# Mutational analysis of a minibinder against a DUF952 protein

Target, a DUF952 domain-containing protein from Rhodospirillales: MSDQPIYHLCPRSLWAVAESEGAFLGRPDLSRGETRAFLHLSTIAQVRESAERHCGGMTDLVLLVVDPGGLGTVLRWELSRDDELFPHLYGPLPLHAVIASHDLPLDSSGRHQFPPIETLYGNGG

Starting minibinder, 64 residues: GISLLEALILFTKLFFTQGSVKAREIMVDALRREGYSEEEAERITDKAEELFWDEFFPGYDLEP

This is the structural model for those sequences.
Amino acid sequence: MSDQPIYHLCPRSLWAVAESEGAFLGRPDLSRGETRAFLHLSTIAQVRESAERHCGGMTDLVLLVVDPGGLGTVLRWELSRDDELFPHLYGPLPLHAVIASHDLPLDSSGRHQFPPIETLYGNGG
Amino acid sequence: GISLLEALILFTKLFFTQGSVKAREIMVDALRREGYSEEEAERITDKAEELFWDEFFPGYDLEP
Repeated sequence: MSDQPIYHLCPRSLWAVAESEGAFLGRPDLSRGETRAFLHLSTIAQVRESAERHCGGMTDLVLLVVDPGGLGTVLRWELSRDDELFPHLYGPLPLHAVIASHDLPLDSSGRHQFPPIETLYGNGG
Repeated sequence: GISLLEALILFTKLFFTQGSVKAREIMVDALRREGYSEEEAERITDKAEELFWDEFFPGYDLEP
């Protein structure tokens, strides 16, 4: 039972800011007191539906592939849509936890095209 | 005083040049230099950031 990656969907320009800033803070949740960082993430089984529900029509959508190892107790699995557990991160996402990023272009039907997830780990690697 | 539109424009410029933490820090400091109290400067900056997210990234990361 090894850790499987988790995924975040964001605009390209926001990822660019995070790369420059040194961490991905996402959209702040001002109700969380001292920490403002909060991110909704998805499992591989969840992420395509998340893109369909929330990211329709985006021409600048990026998939961040996140190693959950080392995120500690700020990564929480909480019930959300369809009574499924979703990973929520209650703190900034350190850039070293982002093991890959991929553009998700729209196809002619308006659906985002995802890469094969197995290729994210490279050949033989 | 500063309008909400002017506050939004300032925050937006700072966000894309400095990142979110620095943008907030610089904006609060600038407003304090213009004579706002720390509480007023923070309130204006919070509102500008809220408007920024709604304007430039509507719907981003609100629900899975």

The site combines a helical patch of the target (Leu14, Val17, Glu21), a strand (His8 to Pro11) and loops carrying Arg27, Pro28 and His40. The binder meets it with three helices and a C-terminal loop. Every structure and binding outcome here is a computed prediction, not a measurement.

Each step introduces two binder mutations into the parent, the best design so far, so their individual contributions can only be inferred. Residues belong to the binder unless assigned to the target.

## The C-terminal loop and neighbouring aromatics

Step 1. Introducing p.Asp61Val and p.Leu62Gln sharply lowers predicted binding. In the parent's loop, Asp61 hydrogen-bonds to target His40 and Leu62 rests against target Arg27. Valine has no side-chain hydrogen bonding and glutamine is more polar than leucine, which may explain why no reliable complex emerges.

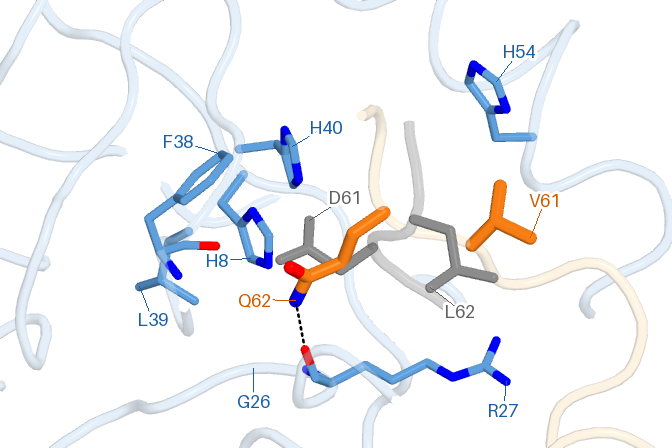
Mutations p.Asp61Val and p.Leu62Gln, old side chains gray and new ones orange, with target Arg27 and His40 in blue. These views use one predicted model apiece and draw its polar contacts as dashes; the text counts only contacts that most of the models share.

Step 2. When p.Arg24Thr and p.Tyr60Arg enter the parent, predicted binding declines steeply, and the binder's placement becomes uncertain. Threonine removes a helix 2 charge close to the like-charged target Arg36. Any relief is probably outweighed by losing Tyr60, which hydrogen-bonds to target His8 and nestles among target Cys10, Pro11, Leu14 and Phe24.

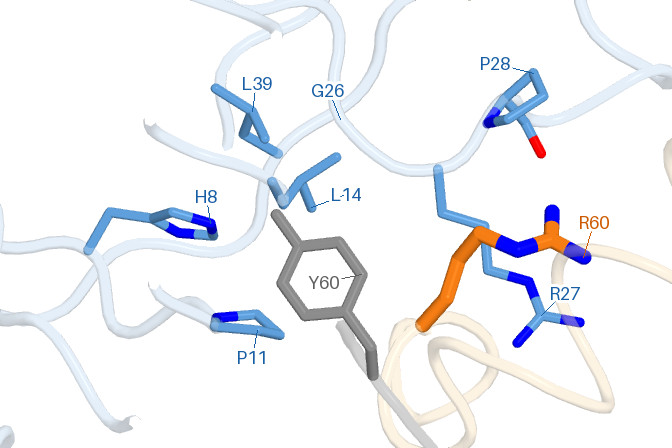
Mutation p.Tyr60Arg, overlaid on the parent's pose, with target His8, Pro11 and Leu14.

Step 3. With p.Phe15Met and p.Asp61Asn, modelled binding goes far down, leaving no dependable pose. Phe15 in helix 1 covers target Leu14 and Val17, perhaps better than flexible methionine can. Asparagine also removes the charge beside target His40.

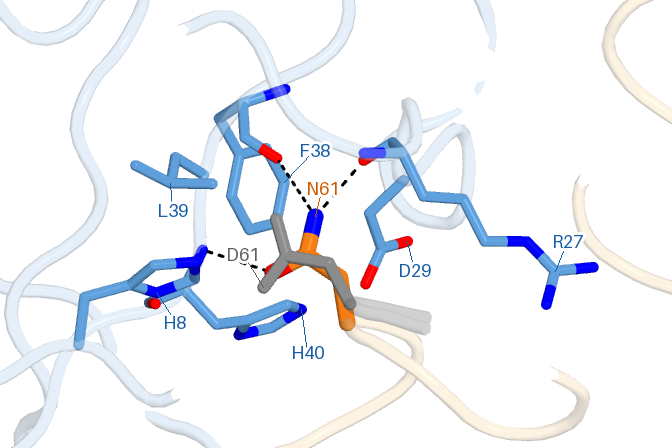
Mutation p.Asp61Asn with target Phe38, Leu39 and His40.

Step 4. Introducing p.Phe57Leu and p.Asp61Pro is predicted to weaken binding greatly. Leucine offers less surface than the loop's Phe57, which lies against target Pro11 and Leu14, while proline removes both the carboxylate and backbone NH near target His40. Either could explain the poorly defined complex.

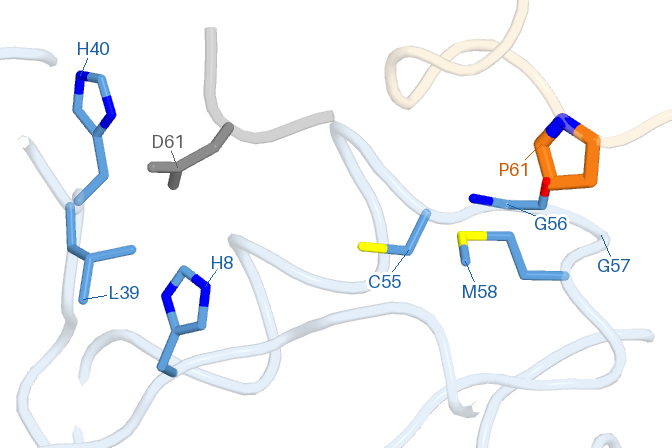
Mutation p.Asp61Pro, overlaid on the parent's pose, with target His8, Leu39 and His40.

Step 5. When p.Glu49Gln and p.Phe57Trp are introduced, computed binding falls sharply, with no trustworthy pose. Glu49 in helix 3 only grazes target Pro28, so the likelier cause is a tryptophan too bulky for the space beside target Pro11 and Leu14.

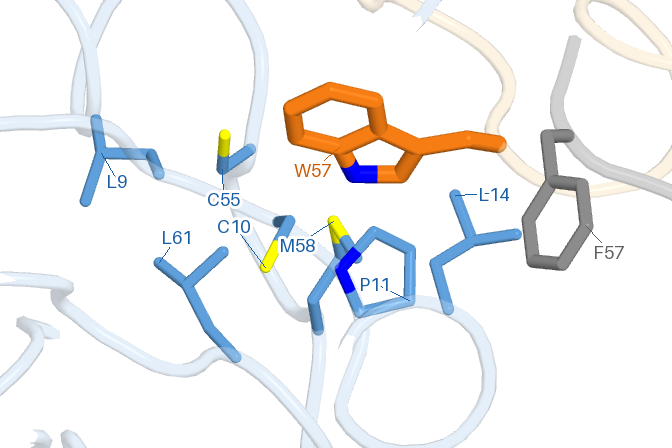
Mutation p.Phe57Trp with target Cys10, Pro11 and Leu14.

Step 6. The effect of p.Phe16Gln and p.Trp53Asp is a large drop in predicted binding. Phe16 in helix 1 contacts target Val17, and Trp53 in helix 3 spans target Leu14, Gly26, Arg27 and Pro28. Polar replacements presumably forfeit this packing, and the binder cannot be placed reliably.

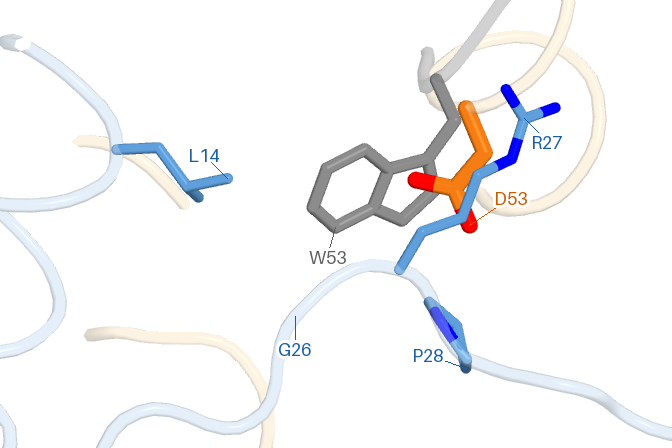
Mutation p.Trp53Asp, overlaid on the parent's pose, with target Leu14, Arg27 and Pro28.

Step 7. Introducing p.Trp53Gln and p.Glu63Asp greatly reduces expected binding and leaves the pose unresolved. The loop's Glu63 only brushes target His40 and His54, so suspicion falls mainly on losing the broad Trp53 ring.

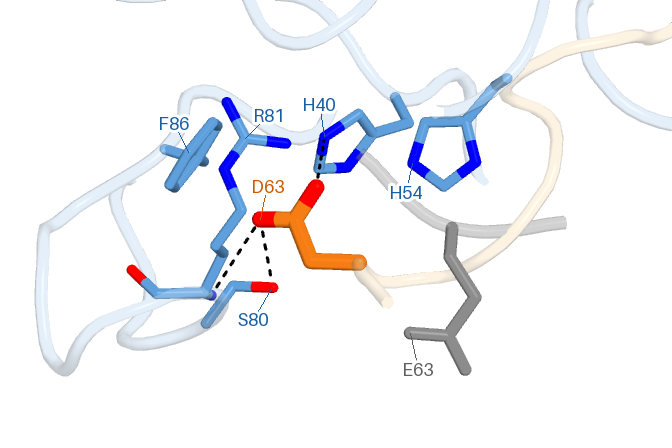
Mutation p.Glu63Asp with target His40, His54 and Arg81.

Step 8. When p.Phe15Met is paired with p.Glu63Leu, predicted binding declines severely. As in step 3, no convincing complex forms, suggesting that target Leu14 and Val17 prefer the aromatic ring, although losing the charge at position 63 may contribute.

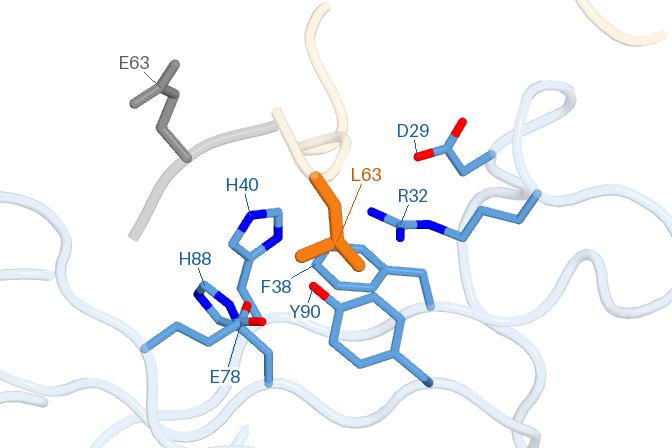
Mutation p.Glu63Leu, overlaid on the parent's pose, with target Phe38 and His40.

## Helix 3 and the binder's tail

Step 9. With p.Glu49Asp and p.Pro64Gly, predicted binding goes up, and both mutations are carried forward. Asp49 now lies against target Leu30. Where Pro64 engaged target His40 and His54, the Gly64 backbone hydrogen-bonds to target Arg53 and Arg81. Leu62 shifts from target Arg27 to His54, and Glu63 gains a hydrogen bond to target Ser80. Glycine's flexibility plausibly permits this rearrangement.

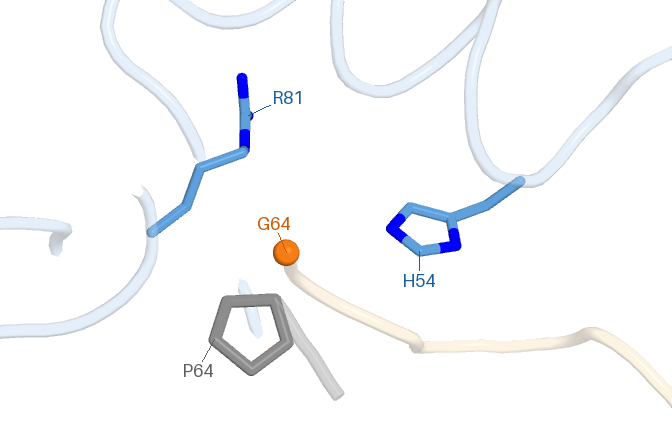
Mutation p.Pro64Gly, with the parent overlaid on the variant's pose, beside target His54 and Arg81.

Step 10. Introducing p.Phe15Leu and p.Tyr60Leu sharply lowers modelled binding and leaves no reliable pose. Leucine preserves hydrophobicity but supplies neither a flat ring nor the hydroxyl for bonding to target His8. Hydrophobicity alone appears insufficient at one or both positions.

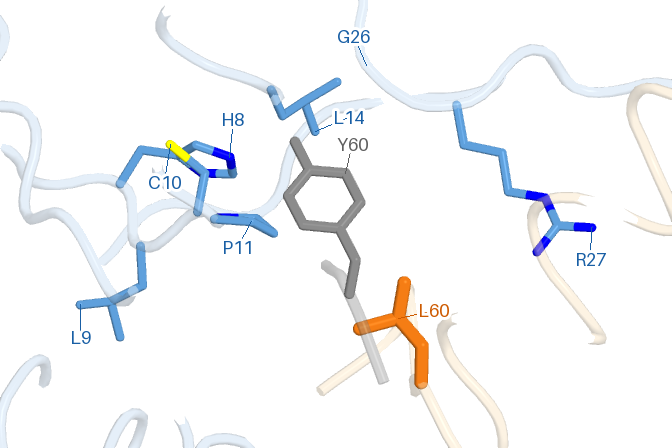
Mutation p.Tyr60Leu, overlaid on the parent's pose, with target His8, Cys10 and Pro11.

Step 11. When p.Asp61Asn and p.Leu62Tyr enter the parent, predicted binding declines. Asn61 keeps hydrogen bonds to target His40 and adds one to the backbone of target Phe38, while Tyr62 meets target His54 as leucine did. These contacts do not explain the decline.

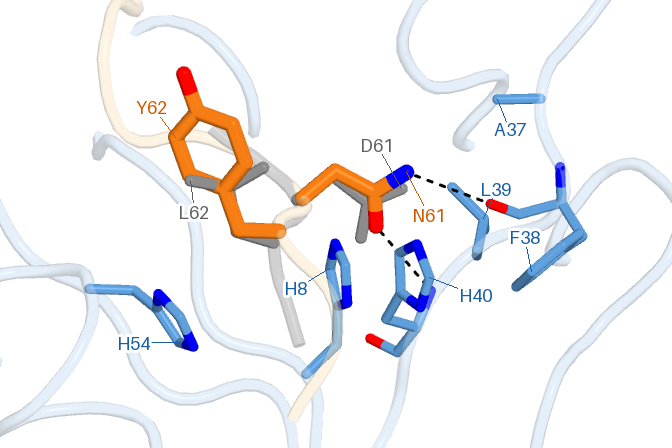
Mutations p.Asp61Asn and p.Leu62Tyr with target Phe38, His40 and His54.

Step 12. The effect of p.Gln18Leu and p.Asp49Phe is a rise in predicted binding, making this variant the parent. Leu18 in helix 1 merely skims target Ser20, whereas Phe49 extends its position's reach from target Leu30 to Arg27 and Pro28. Phe11, Phe16 and Ser20 gain packing against target Leu30, Ser13 and Pro28, respectively. The broader coverage seems to outweigh losing the Asp54 salt bridge to target Arg27 and the Glu63 contacts with target Ser80.

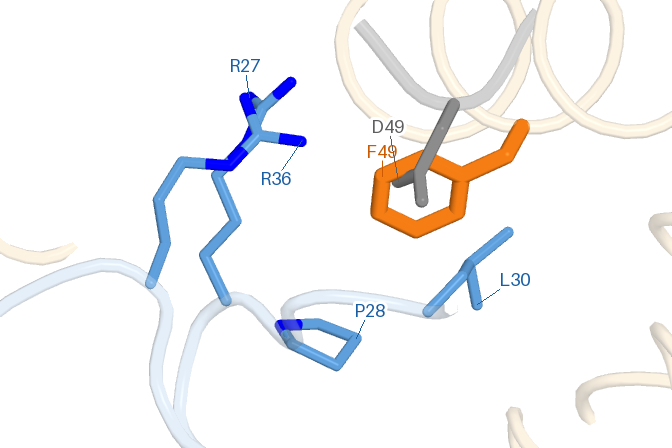
Mutation p.Asp49Phe with target Arg27, Pro28 and Leu30.

## Helices 1 and 2 with the loop

Step 13. Introducing p.Phe15Asn and p.Glu63Gln greatly lowers predicted binding. Small, polar Asn15 scarcely reaches target Val17, which phenylalanine covered. Neutral Gln63 gives up a salt bridge to target Arg81 and bonds to the backbone of target Leu9. Ser20 also loses a hydrogen bond to target Glu21. New Asp61 salt bridges to target Arg27 and Arg36 apparently fail to compensate.

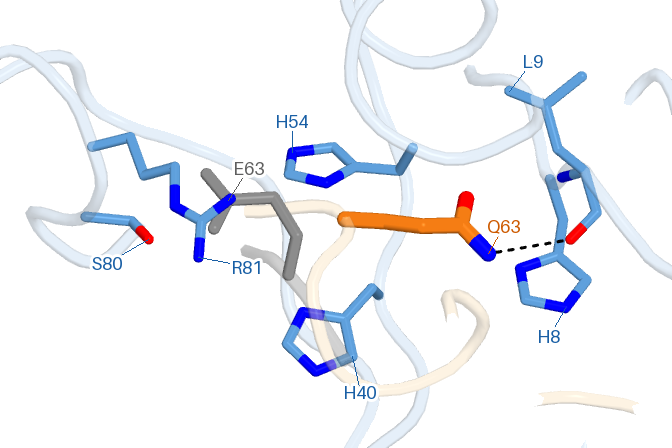
Mutation p.Glu63Gln with target Leu9, His40 and Arg81.

Step 14. When p.Ser20His and p.Tyr60Met are introduced, computed binding falls steeply and the pose becomes uncertain. Ser20 in helix 2 hydrogen-bonds to target Glu21 beside target Pro28, where histidine may be too large. Methionine lacks the ring and hydroxyl that Tyr60 presents to the target strand.

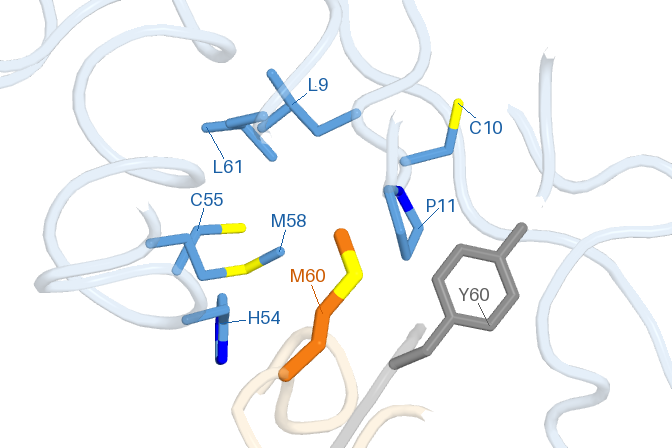
Mutation p.Tyr60Met with target Leu9, Cys10 and Pro11.

Step 15. With p.Arg24His and p.Glu63Asp, predicted binding goes far down. Arg24 by now lies against target Leu30, whereas His24 only grazes target Leu25. Phe11 and Phe16 also lose target Leu30 and Ser13, respectively. Because Asp63 keeps the salt bridge to target Arg81, disturbed helical packing is the likelier cause.

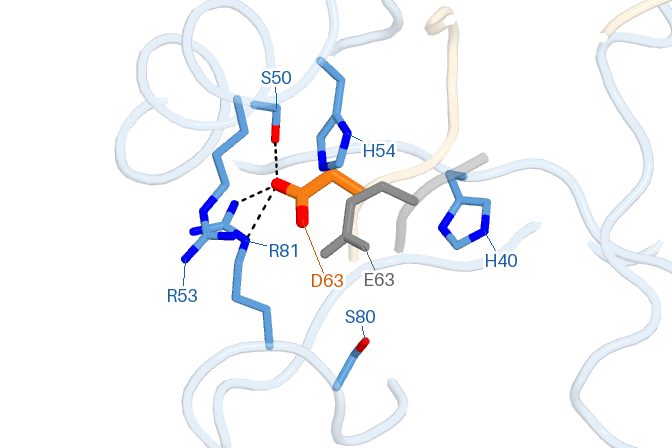
Mutation p.Glu63Asp with target Ser50, His54 and Arg81.

## The target loops from Gly26 to His40

Step 16. Introducing p.Asp46Asn and p.Leu62Pro raises predicted binding, and both are retained. Position 46 in helix 3 remains at the fringe of target Leu30. Leu62 had only slight contact with target His40, but Pro62 sits against target Gly26 and Arg27 and forms a main-chain hydrogen bond with that histidine. Proline may hold the loop in a favorable shape, although Asp61 loses hydrogen bonds to target His40 and Tyr60 leaves target Phe24. Phe16 and Val21 gain contact with target Val17 and Gly33, respectively.

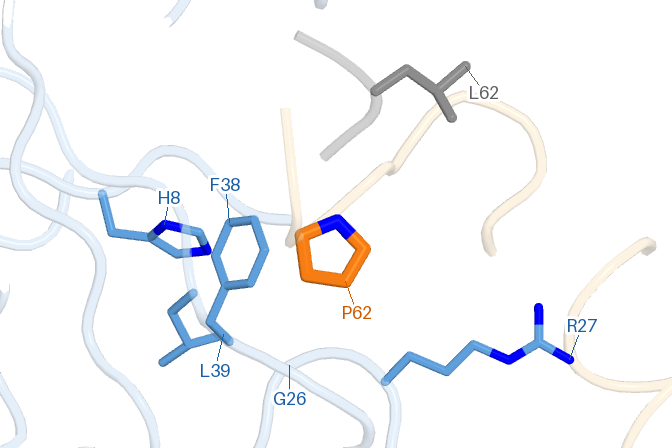
Mutation p.Leu62Pro, with the parent overlaid on the variant's pose, beside target Gly26 and Arg27.

Step 17. When p.Tyr60Asp and p.Glu63Val enter the parent, modelled binding declines sharply, with no dependable complex. Aspartate puts a charge where the ring covered nonpolar target Pro11 and Leu14. Valine cannot preserve the salt bridge that Glu63 now makes with target Arg36. Both losses may matter.

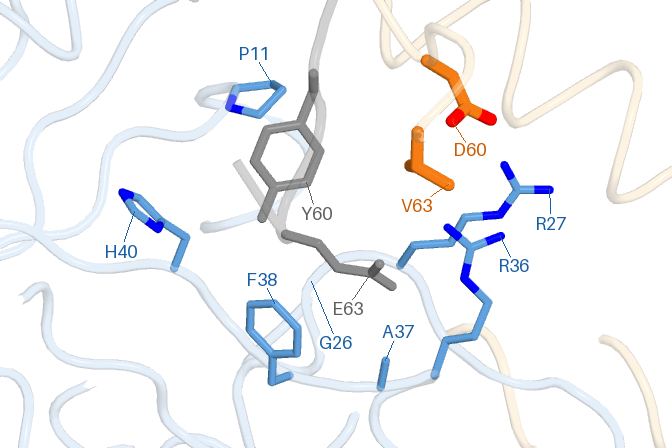
Mutations p.Tyr60Asp and p.Glu63Val, overlaid on the parent's pose, with target Pro11, Arg36 and Phe38.

Step 18. With p.Phe11His and p.Glu63Asp, expected binding goes down. Neither new residue holds a stable target contact. Histidine is probably too polar to replace Phe11 against target Leu30, and aspartate may be too short to reach target Arg36, Ala37 and Phe38.

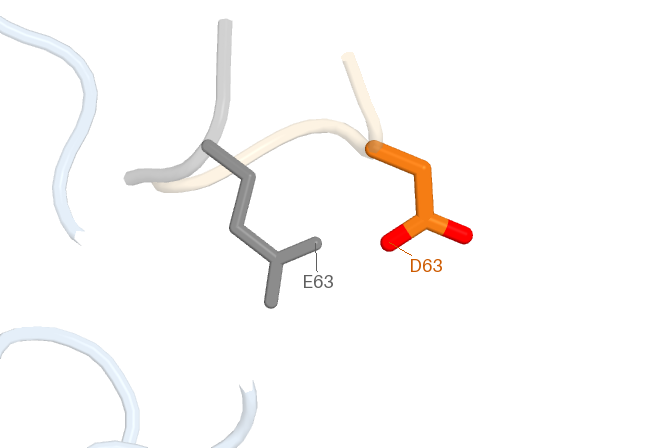
Mutation p.Glu63Asp, with the parent overlaid on the variant's pose and no target residue near enough to draw.

Step 19. Introducing p.Arg24Leu and p.Thr45Ser lowers predicted binding. Leu24 retains contact with target Leu30, and Ser45 in helix 3 loses only a glancing touch on that residue. The contacts offer no clear explanation.

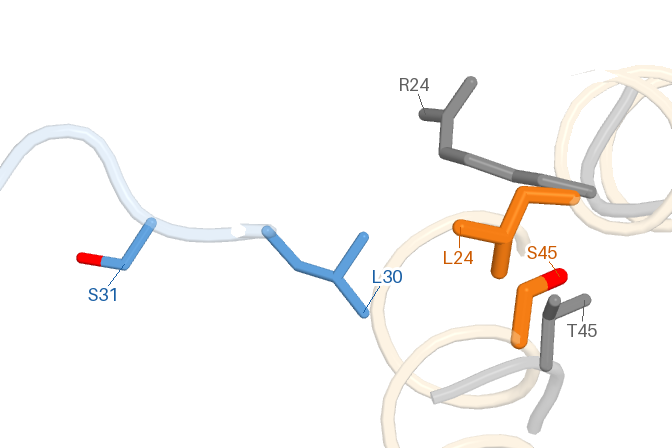
Mutations p.Arg24Leu and p.Thr45Ser with target Leu30 and Ser31.

## The complete interface

The best design arises in step 16 and is predicted to bind far better than the start. It carries p.Gln18Leu, p.Asp46Asn, p.Glu49Phe (by way of aspartate), p.Leu62Pro and p.Pro64Gly.

Final sequence: GISLLEALILFTKLFFTLGSVKAREIMVDALRREGYSEEEAERITNKAFELFWDEFFPGYDPEG

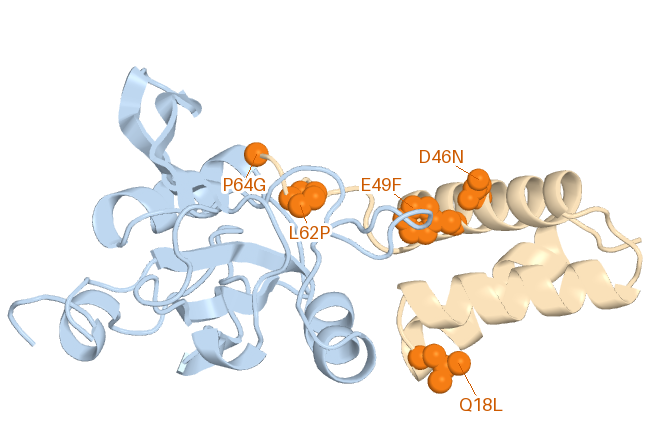
The final complex, target pale blue and binder pale orange, with side chains that differ from the start as orange spheres.

Although no mutation is tested alone, the predictions favor an aromatic binding face. Phe15 and Phe16 cover the target helix around Val17, Trp53 and Phe57 meet target Leu14, and Tyr60 lies along the strand with a hydrogen bond to target His8. Phe49, Phe11 and the long Arg24 side chain extend this face to target Leu30.

Around it, the models favor a small hydrogen-bonding residue at 20 for target Glu21, proline at 62 against target Gly26 and Arg27, glutamate at 63 within reach of a target arginine, and glycine at 64. Aspartate remains the preferred residue tried at 61, although its contacts fade in the final model. The predictions argue against smaller or more polar replacements for the interface aromatics, tryptophan at 57, and shortening or neutralizing Arg24 or Glu63.